# Nanobody design against a bacterial RNA polymerase alpha subunit C-terminal domain-containing protein

The target was a bacterial RNA polymerase alpha subunit C-terminal domain-containing protein.

Target sequence: MNAAEQSTEDFPPKLSQPALRALHNAGYHSLGQLTQVSARELGKLHGMGPKGIRQLREALAAKGLAFADETASTD

Starting nanobody, numbered sequentially along the chain: QLQLVESGGGLVQAGGSLRLSCTASGSIDLMGWFRQGPGKEREFVAYIPLSSGSTYYADSVKGRFTISRDNAKNTLYLQMNSLKSEDTAVYYCAAIGEDVYYLSVWGKGTRVTVSS

The predicted pose of the binder on its target:
Amino acid sequence: MNAAEQSTEDFPPKLSQPALRALHNAGYHSLGQLTQVSARELGKLHGMGPKGIRQLREALAAKGLAFADETASTD
Amino acid sequence: QLQLVESGGGLVQAGGSLRLSCTASGSIDLMGWFRQGPGKEREFVAYIPLSSGSTYYADSVKGRFTISRDNAKNTLYLQMNSLKSEDTAVYYCAAIGEDVYYLSVWGKGTRVTVSS
């Protein structure tokens, strides 16, 4: 029942319905989960275009967060 | 091929100021600044999306750092005021390439050292 306890979904309210469905179908229900995912991986989802990725990046940045590949050490 | 060049790093006393610049070799979507301190993972500092003009900051720098851009010069700026020793890091700028959705273009970094 862990998915039901994540009903505090915090995705941007202006996100398109196709982008929202792409996230839900891939199993993502919160911005916090996206810190474990690269923007490249999200861009592969049908319905997730450049605008959706920008909206999600802005929402992450508002919380001081970023996609996984943006905070990974390259060393 | 697109390249980012950071400049403006150096040694500065605590409480001082520095202004970092990041210039792109071509037209790209310059997006933000990240930093990596000694022994730490790279962390988000500031972000300014082209599409909205909004600015976003990590809590640790809010009120002290200001991000801005000059689209005519393909240049991103980070004005850093009231510097603290914990701001010591290599600062990187990052951008989205034209054909991708993610931060695919990164500079080599500019070192900022804050002494007390």
């Amino acid at each position: 029942m862990n998915a039901a306890e994540q009903s505090t979904e915090d995705f941007p309210p202006k996100l398109s319905q196709p982008a929202l469905r792409a996230l839900h179908n891939a199993g993502y229900h919160s911005l916090g989960q996206l810190t474990q995912v690269s923007a490249r991986e999200l861009g592969k989802l049908h319905g997730m275009g450049p605008k959706g990725i920008r909206q999600l990046r802005e929402a992450l940045a508002a919380k001081g967060l970023a996609f996984a590949d943006e905070t990974a050490s390259t060393d | 091929q697109l390249q980012l060049v950071e400049s403006g790093g150096g040694l500065v006393q605590a409480g001082g100021s520095l202004r970092l610049s990041c210039t792109a070799s071509g037209s790209i979507d310059l997006m933000g600044w990240f930093r990596q301190g000694p022994g730490k993972e790279r962390e988000f500092v500031a972000y300014i999306p082209l599409s909205s003009g909004s600015t976003y900051y990590a809590d640790s720098v809010k009120g002290r750092f200001t991000i801005s851009r000059d689209n005519a010069k393909n240049t991103l700026y980070l004005q850093m005021n009231s510097l603290k020793s914990e701001d010591t890091a290599v600062y990187y700028c990052a951008a989205i390439g034209e054909d991708v959705y993610y931060l695919s273009v990164w500079g080599k970094g500019t070192r900022v050292t804050v002494s007390s």

All structures and binding outcomes described here were computed, and none was measured.

## Contacts around target R40, E58 and E70

The first round introduced L30E/P49V into the nanobody. L30 had no stable partner, whereas P49 rested against target E58. Predicted affinity was lower, and the starting design remained the incumbent. The variant could not be placed reliably on the target, and neither swap could be blamed alone.

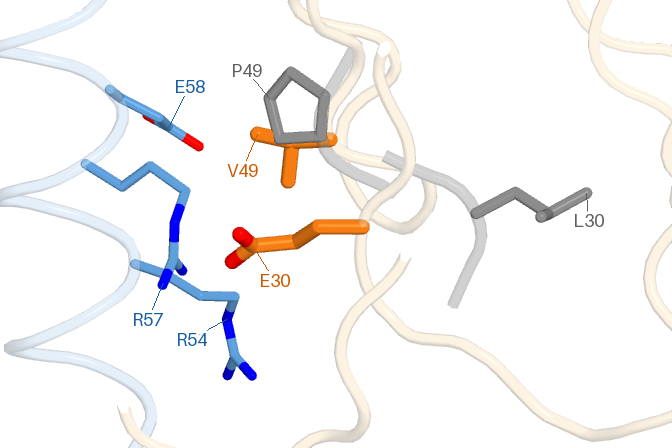
L30E/P49V overlaid on the earlier pose near target R54, R57 and E58, with old side chains gray, new ones orange and target residues blue. Each close-up shows one of several predicted models, with close polar atoms joined by dashes; a bond that most other predictions lack is treated as absent in the text.

Round two tried Y102F/L103F. Y102 touched target A39 and hydrogen-bonded to R40, while L103 lay against target E70. By the model, the variant was less likely to bind. Its placement was uncertain, although removal of the tyrosine hydroxyl was one possible cost.

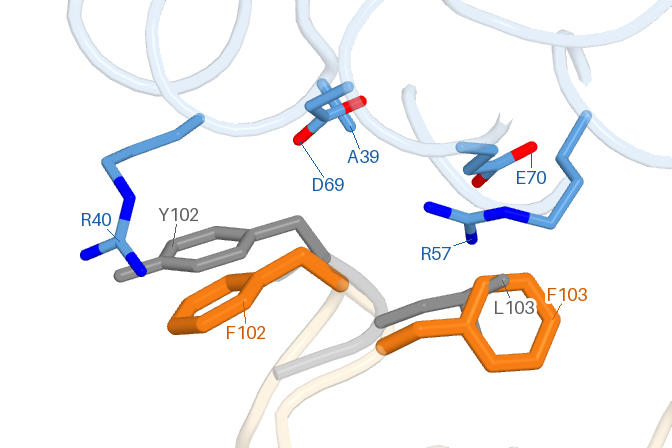
Y102F/L103F near target A39, R40, R57 and E70.

In round three, D99G/Y102F removed the same hydroxyl beside target R40, along with an aspartate that made no lasting contact. Predicted affinity fell, and no dependable pose emerged. Suspicion again rested on Y102F, but glycine might also have loosened the loop.

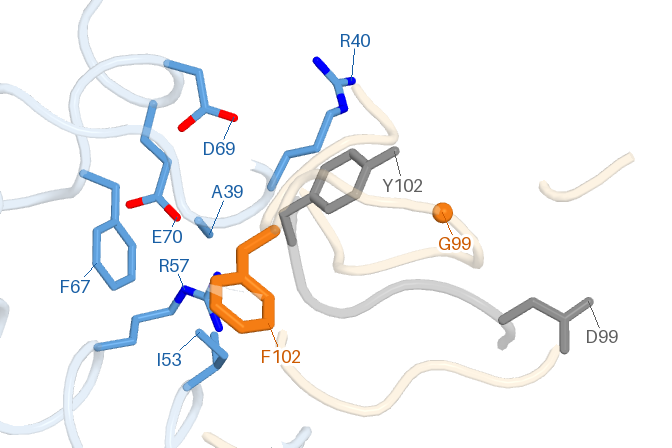
D99G/Y102F overlaid on the earlier pose near target A39, R40, R57 and E70.

Round four combined L30E/L103F, replacing one leucine without a steady partner and another that touched target E70. Predicted affinity was higher, and this became the incumbent. E30 lay against target R54 and formed a salt bridge with R57, while F103 contacted target R57 and E70. Binder Y102 lost its hydrogen bond to target R40. A carboxylate and an aromatic ring both suit arginine, so either swap could have helped, and their partners in the earlier rounds may have masked a benefit.

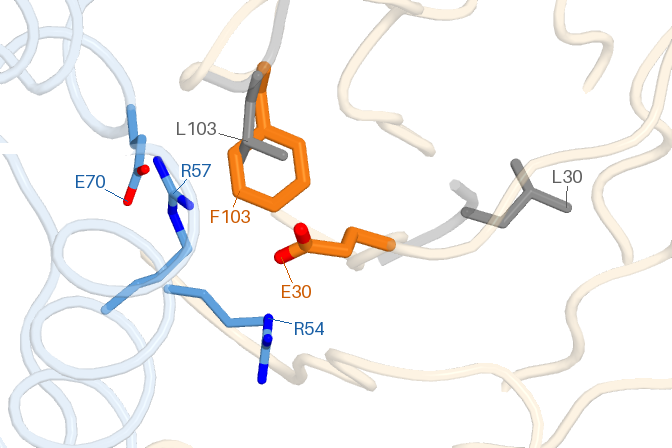
L30E/L103F beside target R54, R57 and E70.

## Tyrosines along the target helices

Round five made the single swap Y56N, where the incumbent's tyrosine covered target E58, A61 and A62. The variant was far less likely to bind, by the model, and had no reliable pose. The small, polar asparagine probably could not replace a broad ring on this alanine-rich patch of helix.

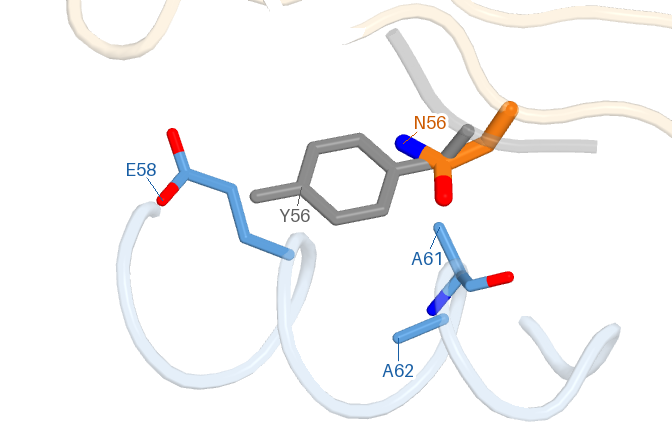
Y56N beside target E58, A61 and A62.

Y47K/Y102F followed in round six. Y47 lay across target R57, E58 and A61, and Y102 against target A39 and R40. Predicted affinity was much lower, with the binding geometry unresolved. Lysine may have sacrificed aromatic packing while bringing positive charge near target R57, though its effect was not separated from that of Y102F.

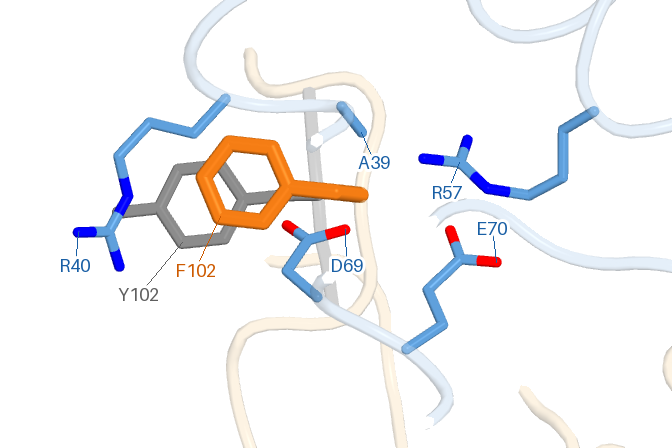
Y102F overlaid on the earlier pose near target A39, R40, R57 and E70.

Round seven tested Y47W/I96R, changing the same tyrosine over target R57, E58 and A61 and an isoleucine that only grazed R57. Modelled binding became far less likely, and the variant found no convincing position. Tryptophan might have been too bulky, or the added arginine might have repelled target R57.

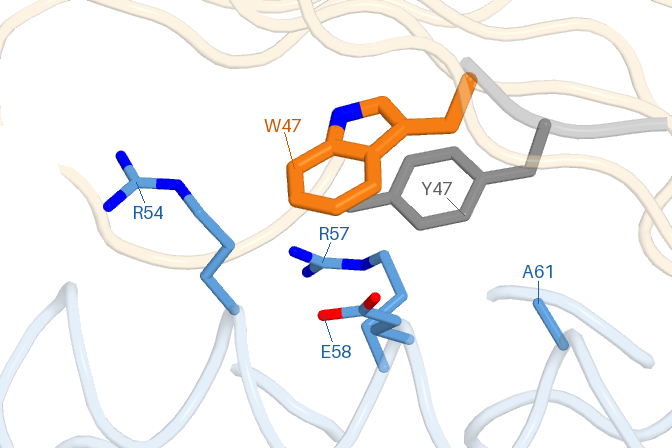
Y47W beside target R54, R57, E58 and A61.

In round eight, P49V/Y101D altered the proline beside target E58 and a tyrosine nestled against target G43, G49, P50 and I53. The backbone of Y101 also hydrogen-bonded to target R57. Predicted affinity dropped sharply, and no new contacts could be assigned. Aspartate seemed a poor match for this largely nonpolar surface, although P49V may have contributed.

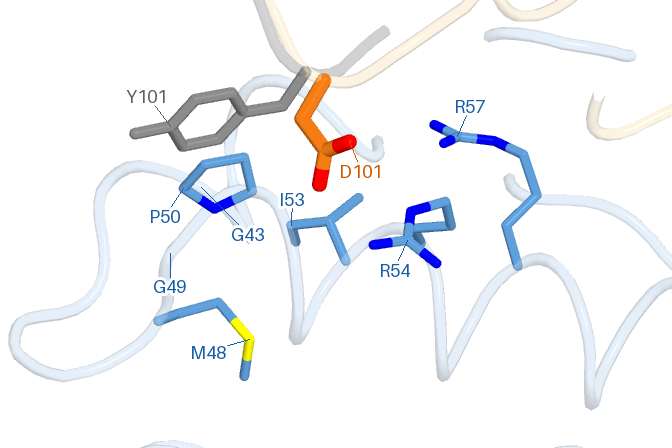
Y101D overlaid on the earlier pose near target G43, G49, P50 and I53.

Round nine, Y47L/Y101L, replaced both the ring over target R57, E58 and A61 and the ring beside target P50 and I53. The variant was less likely to bind, by the model, and its pose was uncertain. Hydrophobic character alone was apparently insufficient at one or both positions.

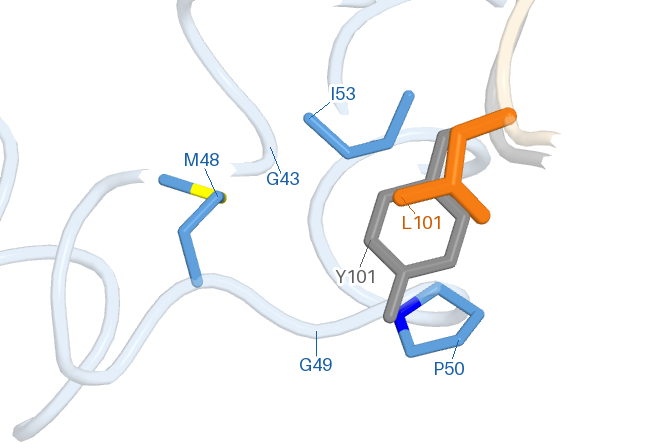
Y101L beside target G43, G49, P50 and I53.

Round ten introduced L50V/Y101D. Binder L50 had no persistent contact, unlike Y101 on the patch around target I53. Predicted affinity was far lower, again without a trustworthy pose. A second large loss with Y101D, under a different accompanying swap, pointed to the missing ring or added charge as the likely cause.

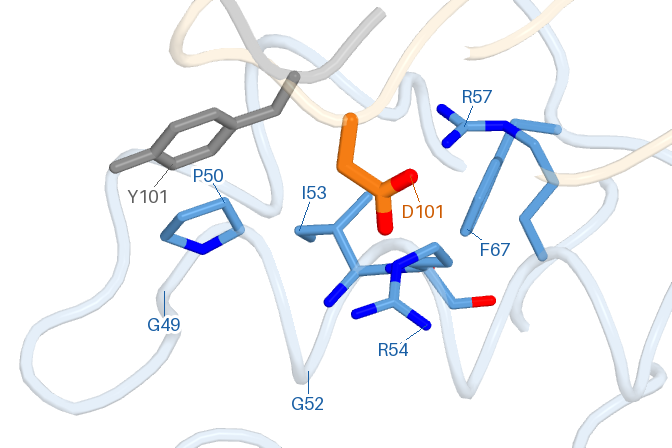
Y101D overlaid on the earlier pose near target G49, P50, I53 and R57.

## The nanobody loops and the surface around target R57

Round eleven added I96V/V100Y to the L30E/L103F incumbent. I96 only brushed target R57, and V100 had no regular partner. The model made this variant more likely to bind, and both swaps were carried forward. V96 still grazed target R57, and Y100 just reached target P50. Elsewhere, E30 gained a salt bridge with target R54, and Y102 recovered its hydrogen bond to target R40. The benefit may therefore have come indirectly from loop adjustment, with neither swap individually creditable.

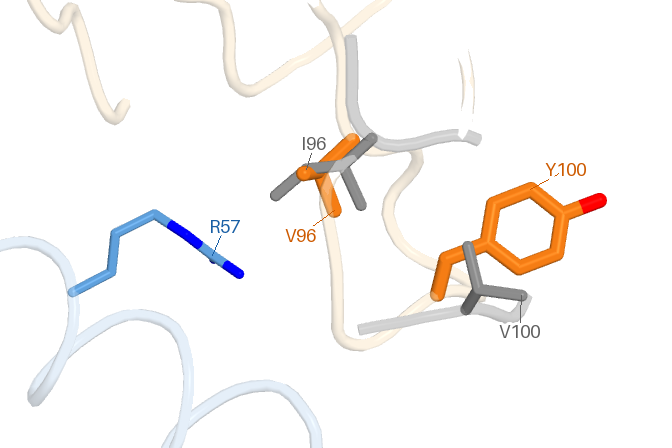
I96V/V100Y near target R57.

In round twelve, D29W/Y56I replaced an aspartate salt-bridged to target R54 and the tyrosine that covered target E58, A61 and A62, by then also hydrogen-bonding to E58. Predicted affinity fell steeply, and the complex could not be modelled with confidence. Loss of either the charge pair or the tyrosine's ring and hydroxyl could have accounted for this.

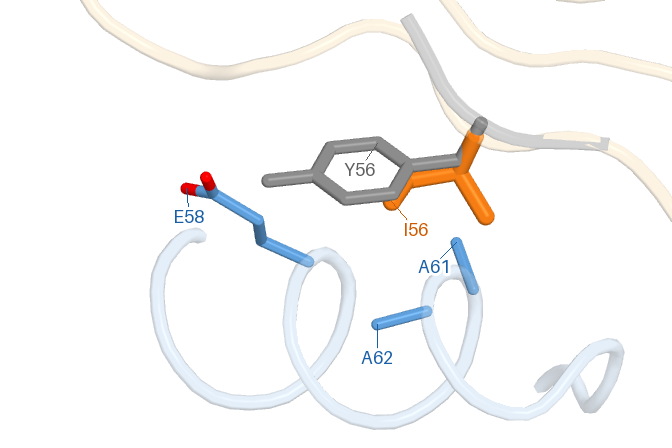
Y56I overlaid on the earlier pose near target E58, A61 and A62.

Round thirteen examined S54N/F103W. Binder S54 had marginal contact with target E58, while F103 lay against target R57 and E70. Binding was much less likely, by the model, and no clear pose was found. The larger indole may not have fitted where phenylalanine did, but an effect of S54N could not be excluded.

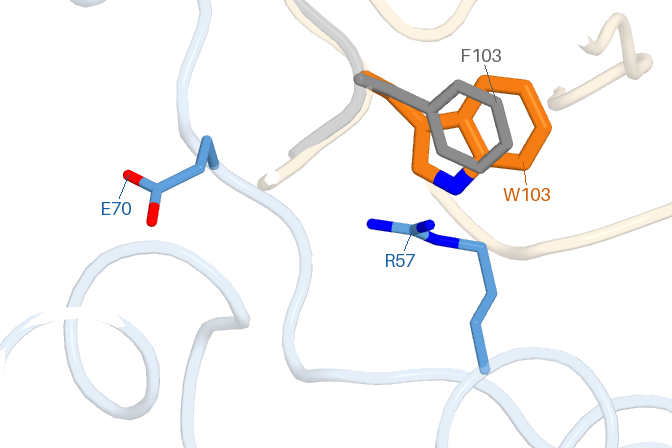
F103W beside target R57 and E70.

Round fourteen made the lone swap G97P, at a loop glycine with no sustained target contact. Predicted affinity rose, and the variant became the incumbent. P97 likewise had no steady partner, but binder Y101 gained packing against target A39 and R40 and a hydrogen bond to the R40 backbone. Y101 also left target G49, and Y102 lost its hydrogen bond to target R40. Proline restricts backbone motion, so it plausibly favored a loop shape that seated Y101 better.

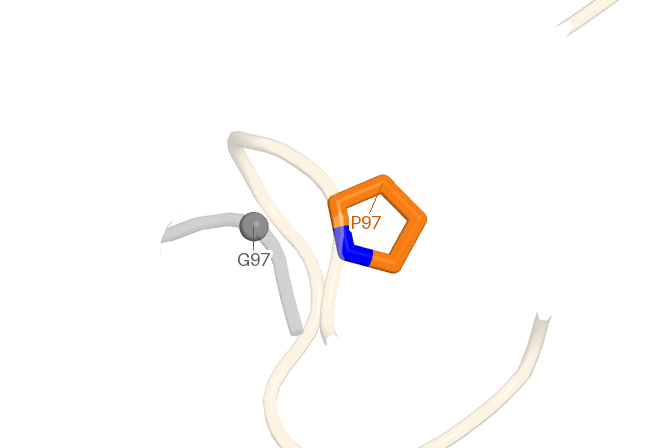
G97P, with no target residue close enough to be drawn.

Round fifteen tested I28T/Y101D. I28 lacked a stable contact, whereas Y101 now touched target A39, R40, G43, P50 and I53. Predicted affinity was much lower, and the variant's position was unresolved. As in the earlier Y101D rounds, a short, charged side chain probably could not cover the tyrosine's site.

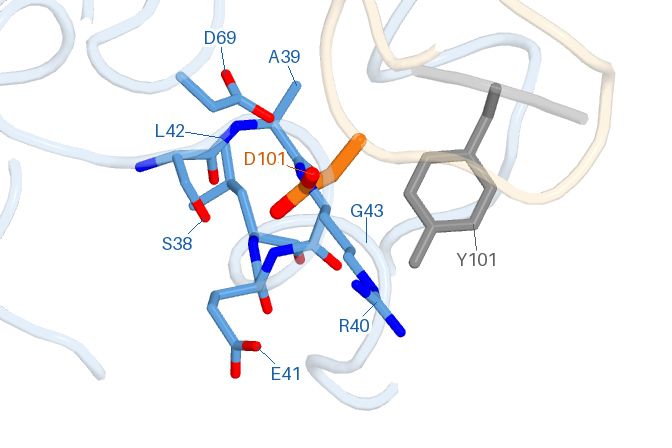
Y101D overlaid on the earlier pose near target A39, R40 and G43.

In round sixteen, Y101K/F103I removed the ring from that same site and the ring against target R57 and E70. By the model, the variant was far less likely to bind, so the incumbent stood. No reliable contacts emerged, but lost aromatic packing and a lysine near target arginines were both plausible liabilities.

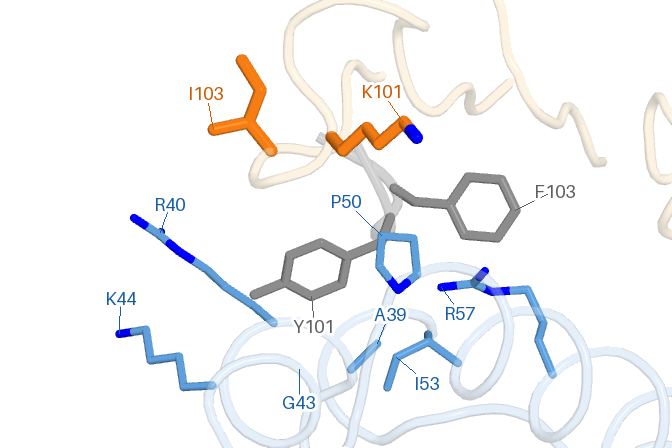
Y101K/F103I overlaid on the earlier pose near target R40, K44, I53 and R57.

## The assembled interface

The best design was that of round fourteen, carrying L30E/I96V/G97P/V100Y/L103F. Its predicted affinity was far higher than that of the starting nanobody, and its interface was modelled with confidence.

Final sequence: QLQLVESGGGLVQAGGSLRLSCTASGSIDEMGWFRQGPGKEREFVAYIPLSSGSTYYADSVKGRFTISRDNAKNTLYLQMNSLKSEDTAVYYCAAVPEDYYYFSVWGKGTRVTVSS

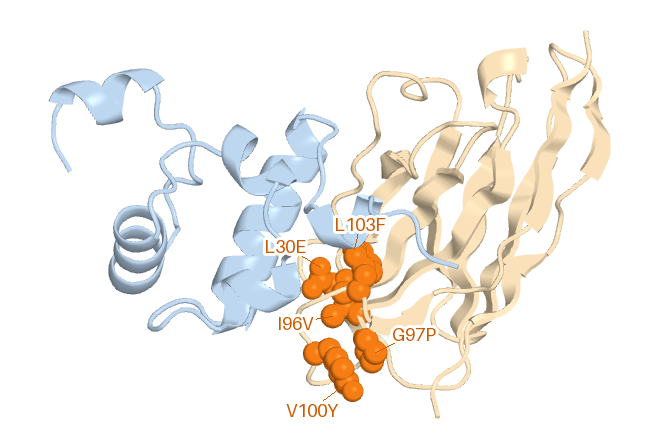
The whole final complex, with the target pale blue, the binder pale orange and side chains that differ from the start as orange spheres.

The predictions favored aromatic side chains spread across the target's helices. Binder Y47 and Y56 covered the stretch from target R57 to A62, Y101 and Y102 met target A39 and R40, and Y101 extended to target G43, P50 and I53. Binder F34, F103 and W106 gathered around target E70, with F103 also reaching R57. Polar contacts complemented these rings, with acidic E30 paired to target R57 and S52 hydrogen-bonded to target E58. Binder R42 and F44 supplied further contacts but, like F34, S52 and W106, were never varied.

For this target, the predictions thus favored tyrosine at binder positions 47, 56, 101 and 102, glutamate at 30 together with phenylalanine at 103, and a loop carrying P97 and the V96/Y100 pair. They argued against asparagine at 56 and, on the less direct evidence of paired swaps, against charged or aliphatic replacements for Y47 and Y101, tryptophan at 47 or 103, and valine in place of P49.